# Designing a minibinder against a putative OstA family protein

The target is a putative OstA family protein from *Magnetofaba australis*, or possibly one domain of it.

Target sequence: MISSDRLEMDEAKQLAVFSGRVEAVEGEMRLTARRMTVRYLPAENGRNKRELIQEIYAQGDVTLKQGDTEGNASEARYQVGQRRLEMIGKSEPASVRFGKDHVRGARIKVTLNANRQVKNVRVDGGATGGRVTMKIIPGQERAGAGDQQP

Starting binder: MSLEVRLEGYRLVVSPDPERGILRITKEIAVDMEEFLFDAGQAYRELLAKLKATDDPEEIRRALREYLRRMREIIERQREKARRRAARQ

Predicted complex (target, then binder):
Amino acid sequence: MISSDRLEMDEAKQLAVFSGRVEAVEGEMRLTARRMTVRYLPAENGRNKRELIQEIYAQGDVTLKQGDTEGNASEARYQVGQRRLEMIGKSEPASVRFGKDHVRGARIKVTLNANRQVKNVRVDGGATGGRVTMKIIPGQERAGAGDQQP
Amino acid sequence: MSLEVRLEGYRLVVSPDPERGILRITKEIAVDMEEFLFDAGQAYRELLAKLKATDDPEEIRRALREYLRRMREIIERQREKARRRAARQ
């Protein structure tokens, strides 16, 4: 489910732009932003609808919530086939909380497994040399270990 | 060049121009993203195929009318899903 104030689909470019109070909800995942640009494959006969969406690019006060995971950023990019999520800070650092663990930086890269559980996490300070902050609280039950850079 | 209509309370602005291919909805929308993009994309591709097959104004009007009927069905289906989801409260 995705909702917004406005939608513009460009079939020549295979881009759909949702703008104004955008909210995407699927299961326990909730993503909000001012704008989401979705890149999708052509709707051809025989194509699996579940493979249609290639990339989602969220802009403007991005929030992500899924289970015990909560993220905030200026922008986020999700590459569906590769299960890669990138959270990007602009005026403020991007942040992601995984249960009791917390990371903060100019850019946070998350790789998910097939069950949408975090497989690894990388944190960069970005081009501005921004500070990277990481707090890890001893915990259990994850499908993949995060890869962190202090 | 653009066709503006109201469907199911939405204001649709449609450009069937192959170079633009733009569908704009300018009222609150709530859809299953994969279903909507697939169904709307398919309807547009069917419109393009019909427009390429003819330059007869009557056939073009018929193709546009059929496209809008398809879009009405697609939007109605998504609105019904949204209502059912809200009613589960």

Every structure and outcome here comes from computational prediction, and no binding was measured.

## Helix 1 and its contacts

Round 1 makes L37M in the binder's helix 1, where the leucine rests against the target's M9, A16 and Y40. Predicted binding is essentially unchanged, so leucine stays. Methionine keeps those neighbours and also reaches F18, V38 and I53. This greasy patch seems to accept either side chain, and extra contacts alone bring no gain.

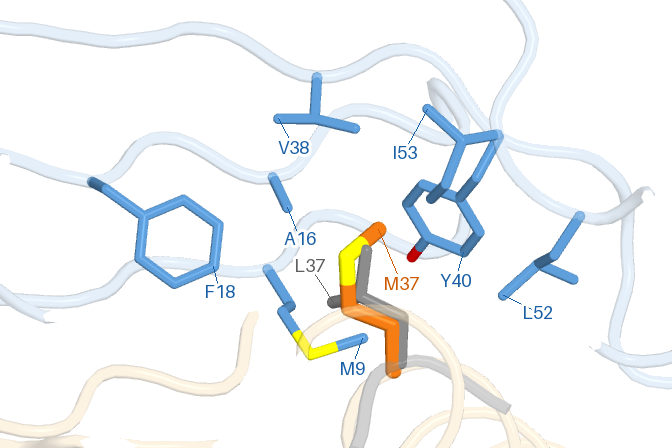
L37M near target M9, A16, F18, V38 and Y40, with the old side chain gray, the new one orange and target residues blue. Each close-up shows one of several predicted models, with close polar atoms joined by dashes; the discussion ignores those that don't recur across predictions.

Round 2 combines Q42E and Y44R in the same helix. Q42 grazes the target's A43 and N45, while Y44 lies against its E11. The pair ranks worse and is dropped. The binder can no longer be placed reliably, so an arginine near a glutamate is evidently no guarantee of a useful salt bridge, though either mutation could be responsible.

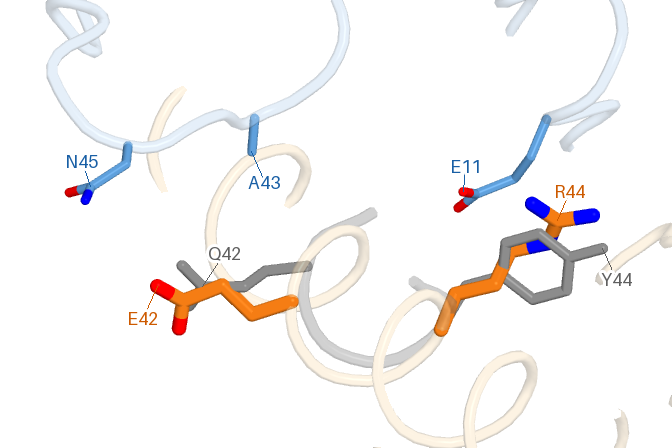
Y44R and Q42E with target E11, A43 and N45.

Round 3 tries Y44F, removing the hydroxyl from the ring beside the target's E11. The modelled interaction gets stronger, and this becomes the best design so far. Phenylalanine still touches E11, while binder L37 trades target Y40 for V38. The ring is probably the useful part, and a partly buried hydroxyl may cost more than it returns.

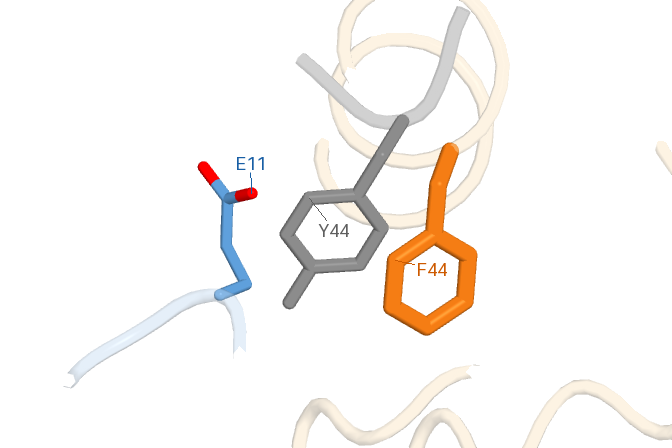
Y44F beside target E11.

## The paired strands

Round 4 makes L23F in the binder's strand 3. L23 meets the target's M9 through both a backbone hydrogen bond and its side chain. Predicted binding is weaker, and leucine is kept. Phenylalanine preserves both interactions, but binder A40 loses touch with M9, suggesting that the larger ring disturbs the fit nearby.

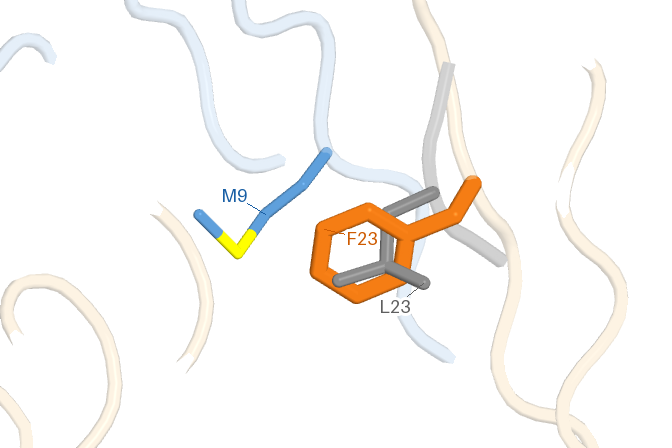
L23F against target M9.

Round 5 pairs L23E with L37A. Both leucines touch the target's M9, and L37 also meets A16 and V38. This variant ranks far worse and is discarded. No dependable complex emerges. Putting a charge among nonpolar groups and shortening a leucine could each undermine the hydrophobic patch.

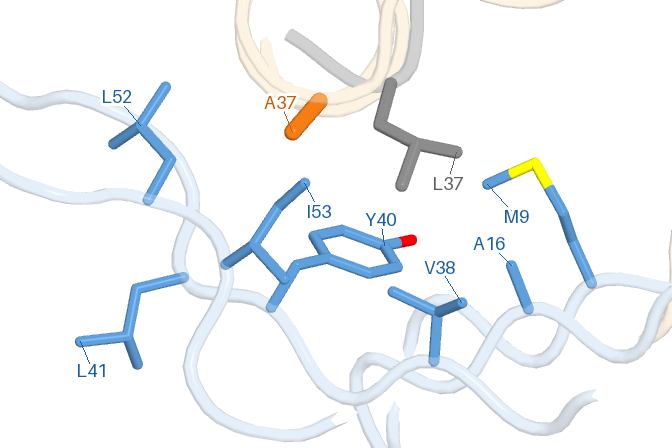
L37A amid target M9, A16, V38, Y40 and L52.

Round 6 tests G21A in strand 3, where the glycine's backbone hydrogen-bonds to the target's E11. The ranking hardly moves, and the mutation is not adopted. Alanine retains the bond and adds side-chain contact with E11, so there appears to be room for a methyl group.

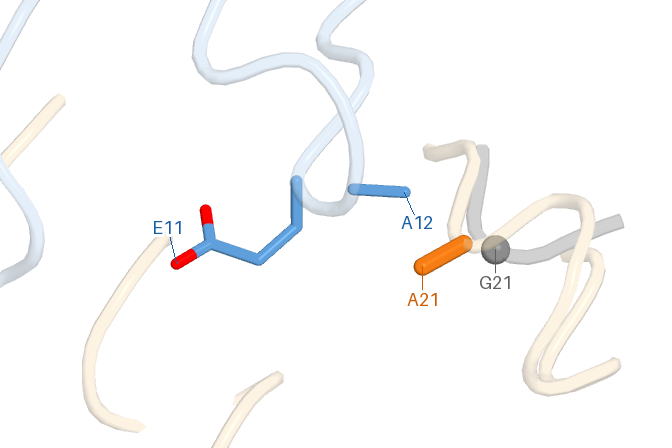
G21A near target E11 and A12.

Round 7 repeats G21A alongside I25V. G21 bonds to the target's E11, and I25, further along the strand, holds its L7 by backbone and side chain. The result is expected to be a stronger binder, and both mutations are carried forward. V25 keeps both links to L7, A21 now only skims the target, and binder R20 gains a salt bridge to target D10. Since G21A alone changed little, the gain probably comes from the smaller, still strand-friendly valine or from the combination.

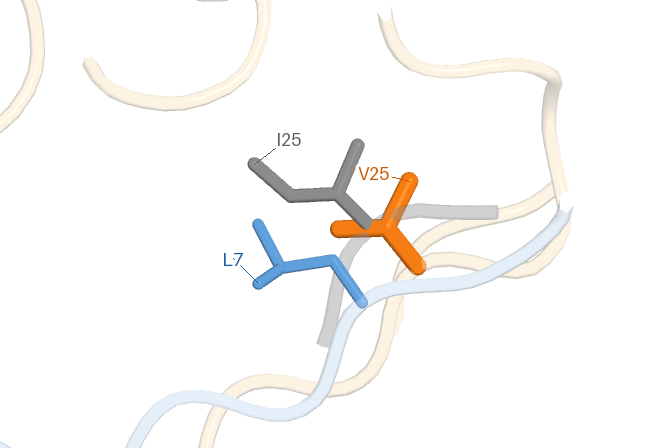
I25V against target L7.

Round 8 introduces I29V and L48V. I29, in strand 4, hydrogen-bonds to the backbone of target S4 and leans on L7 and F18; L48, in helix 1, has no consistent target contact. Predicted binding is stronger, making this the best design so far. V29 keeps those interactions and nestles against S4 too, while V48 stays clear of the target. A snugger strand is plausible, but an indirect effect of V48 cannot be excluded.

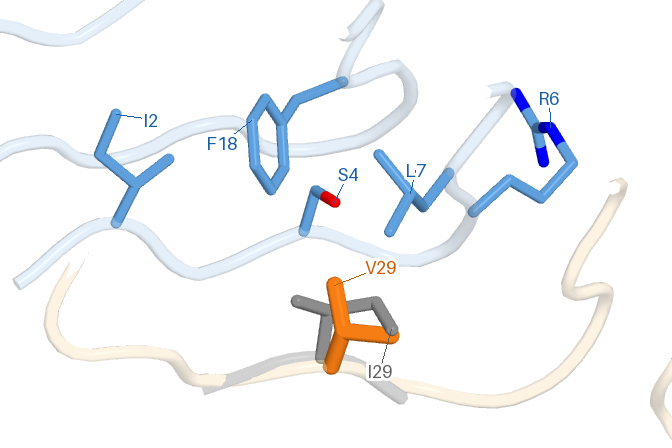
I29V with target I2, S4, R6, L7 and F18.

## The flanking loops and neighbouring positions

Round 9 changes the binder's loops with R20G and E28P. R20 sits near the target's like-charged K13, and E28 brushes its S4 and D5. The modelled interaction gets weaker, so neither is kept. G20 just grazes target A12, and P28 sits much as the glutamate did. Removing an apparent repulsion has not helped here, and the contacts do not explain the decline.

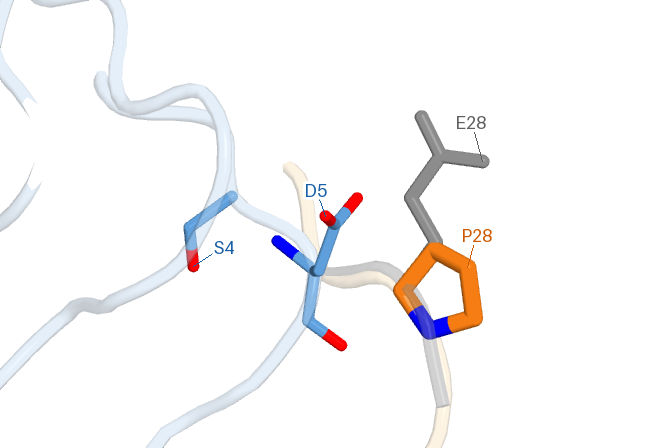
E28P near target S4 and D5.

Round 10 combines R20W, at that same loop position near target K13, with A40L, where the helix 1 alanine lightly touches target M9 and E11. The design ranks far worse and is set aside. Its placement on the target becomes uncertain. Both side chains grow bulkier, and leucine may not fit where alanine already reaches the target.

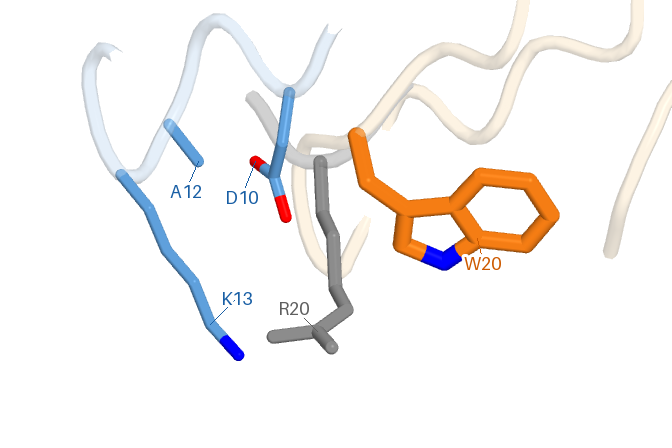
R20W near target D10, A12 and K13.

Round 11 makes M33L in helix 1, where methionine sits among the target's I2, F18, V38 and I53. Predicted binding holds steady, and methionine remains. Leucine reaches the same residues, suggesting that this pocket suits a medium-sized hydrophobic side chain of either shape.

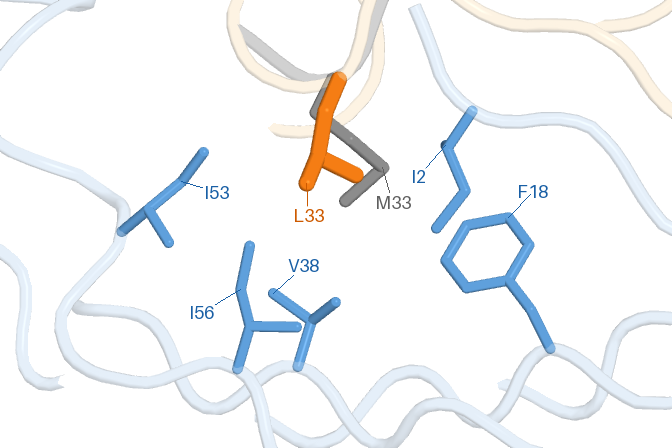
M33L among target I2, F18, V38, I53 and I56.

Round 12 joins R24K to E28P. R24, in strand 3, lies against the target's E8 and forms a salt bridge with it, while E28 skims target S4 and D5. The pair ranks about level and is not retained. K24 touches E8 without the salt bridge, and P28 stays peripheral. Proline therefore seems tolerable, which points toward R20G as the problem in round 9.

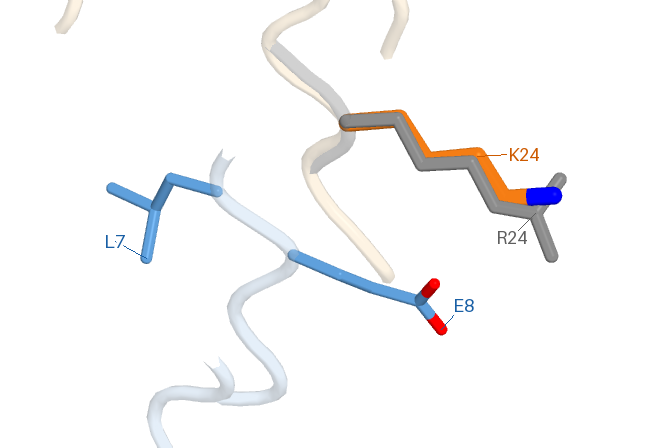
R24K with target L7 and E8.

Round 13 tries R20H and A30I. R20 neighbours the target's K13, and A30, in strand 4, has only glancing contact with its M1, I2 and S3. Predicted binding is far weaker, and both are rejected. H20 makes no lasting contact. I30 bonds to the backbone of target I2 and reaches F18, while binder V29 loses its side-chain contacts with S4 and F18. Isoleucine may be displacing its neighbour, although losing the arginine could also matter.

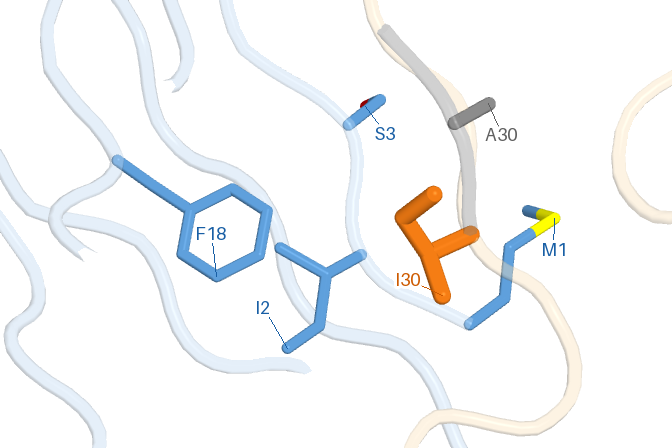
A30I with target M1, I2, S3 and F18.

## Along the target's edge strand

Round 14 makes A21E and K27R. A21 lightly touches the target's M9, D10 and E11, and the loop residue K27 grazes its D5 and R6. The variant is expected to be a much weaker binder and goes no further. The prediction cannot settle on a bound arrangement. A glutamate near the acidic D10 and E11 is a plausible cause, but it is not tested alone.

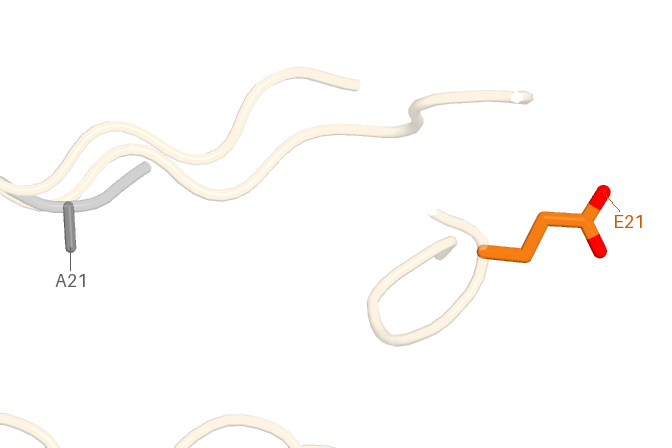
A21E laid onto the earlier design's pose, with no target residue close enough to draw.

Round 15 combines V25R with Y67K. V25 pairs with and rests against the target's L7, while Y67, in helix 2, just reaches its E11. This ranks far worse, and the best design so far stands. No trustworthy complex is predicted. Arginine is a poor chemical match for L7, and losing the tyrosine might also unsettle the binder's own fold.

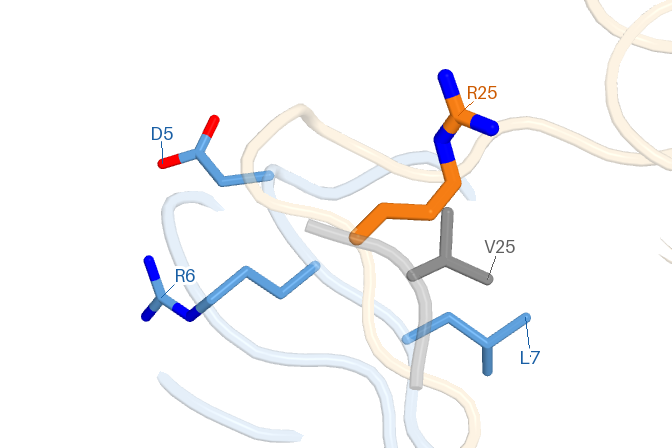
V25R laid onto the earlier design's pose, with target D5, R6 and L7.

Round 16 tests I22H and R24S in strand 3. I22 lies against the target's E8 and D10, and R24 makes the salt bridge to E8. The modelled interaction is about as strong as before, and neither is adopted. H22 still touches E8, S24 scarcely reaches the target, and binder A21 gains a backbone hydrogen bond to D10. As in round 12, the salt bridge looks dispensable.

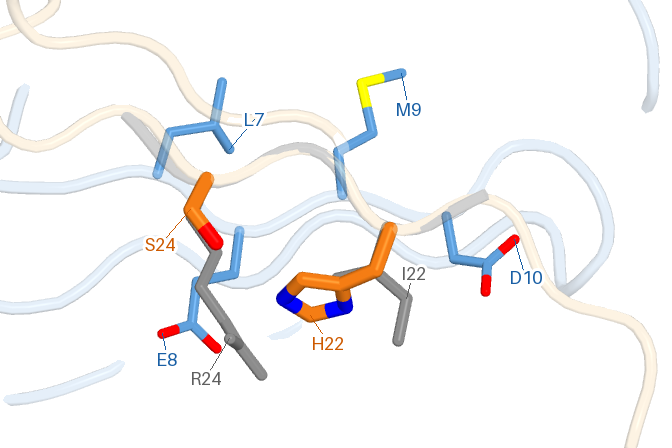
I22H and R24S with target L7, E8, M9 and D10.

Round 17 pairs A21I with V25M. A21 skims target M9 through E11, and V25 holds target L7. Predicted binding is much weaker, so the smaller residues stay. The new side chains keep the same partners, but binder M33 loses target F18, and binder E34 loses K49 and R50. Extra bulk along the strand may be shifting helix 1.

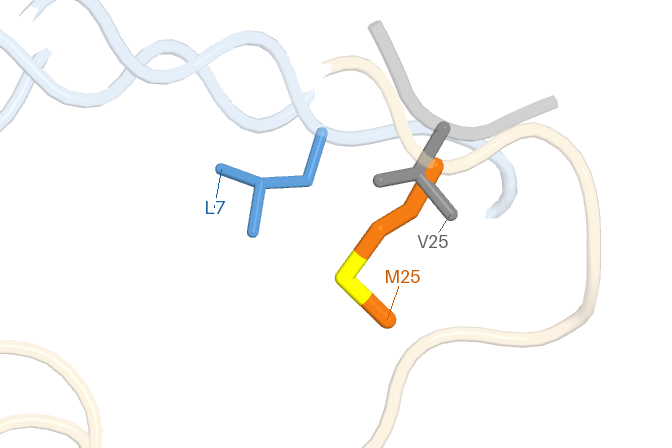
V25M against target L7.

Round 18 makes V29Y alone. The valine bonds to the backbone of target S4 and fits against S4, L7 and F18. The design ranks far worse, and valine is retained. With tyrosine, the binder has no well-defined position, probably because the ring is too large for a space that accommodates valine or isoleucine.

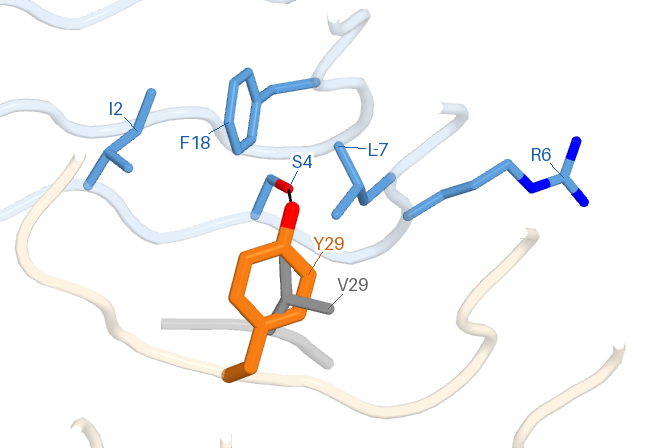
V29Y with target I2, S4, R6, L7 and F18.

Round 19 combines R20K and R45F. R20 lies near the target's K13, and R45, in helix 1, hydrogen-bonds to the backbone of its A43. The modelled interaction gets far weaker, and the pair is dropped. The predicted arrangement is unreliable. Phenylalanine cannot supply that side-chain hydrogen bond, but every variant replacing R20 has also fared worse, always with a second mutation, so the cause remains open.

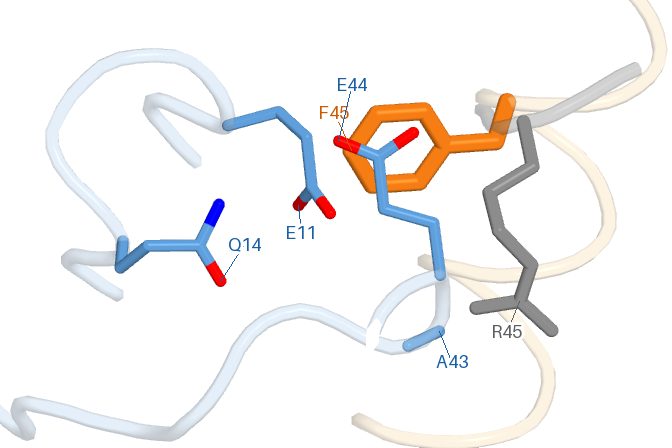
R45F near target E11, Q14, A43 and E44.

## The interface as a whole

The best design overall comes from round 8 and carries G21A, I25V, I29V, Y44F and L48V. It ranks far better than the starting binder, with a confidently predicted interface.

Final binder: MSLEVRLEGYRLVVSPDPERAILRVTKEVAVDMEEFLFDAGQAFRELVAKLKATDDPEEIRRALREYLRRMREIIERQREKARRRAARQ

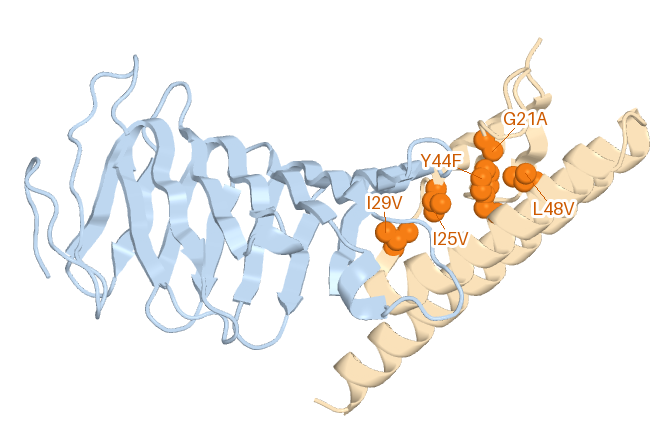
The final complex, with the target pale blue, the binder pale orange and side chains that differ from the start shown as orange spheres.

The predictions favor a binder that extends the target's sheet, with backbone hydrogen bonds from binder L23, V25, V29 and V31 to target M9, L7, S4 and I2. They prefer compact hydrophobic side chains here: leucine at 23, and valine at 25 and 29. Helix 1 covers the adjoining nonpolar face, with binder F36 on target L7 and M9, and methionine or leucine at 33 and 37. At binder position 44, phenylalanine beside target E11 is favored over tyrosine.

Binder positions 22, 24 and 28 appear forgiving. The clearest things to avoid are aromatic rings at 23 and 29. Paired mutations also argue, less firmly, against charges at 21, 23, 25 and 44, added bulk at 21, 25, 30 and 40, shrinking 37 to alanine, and replacing R20 or R45.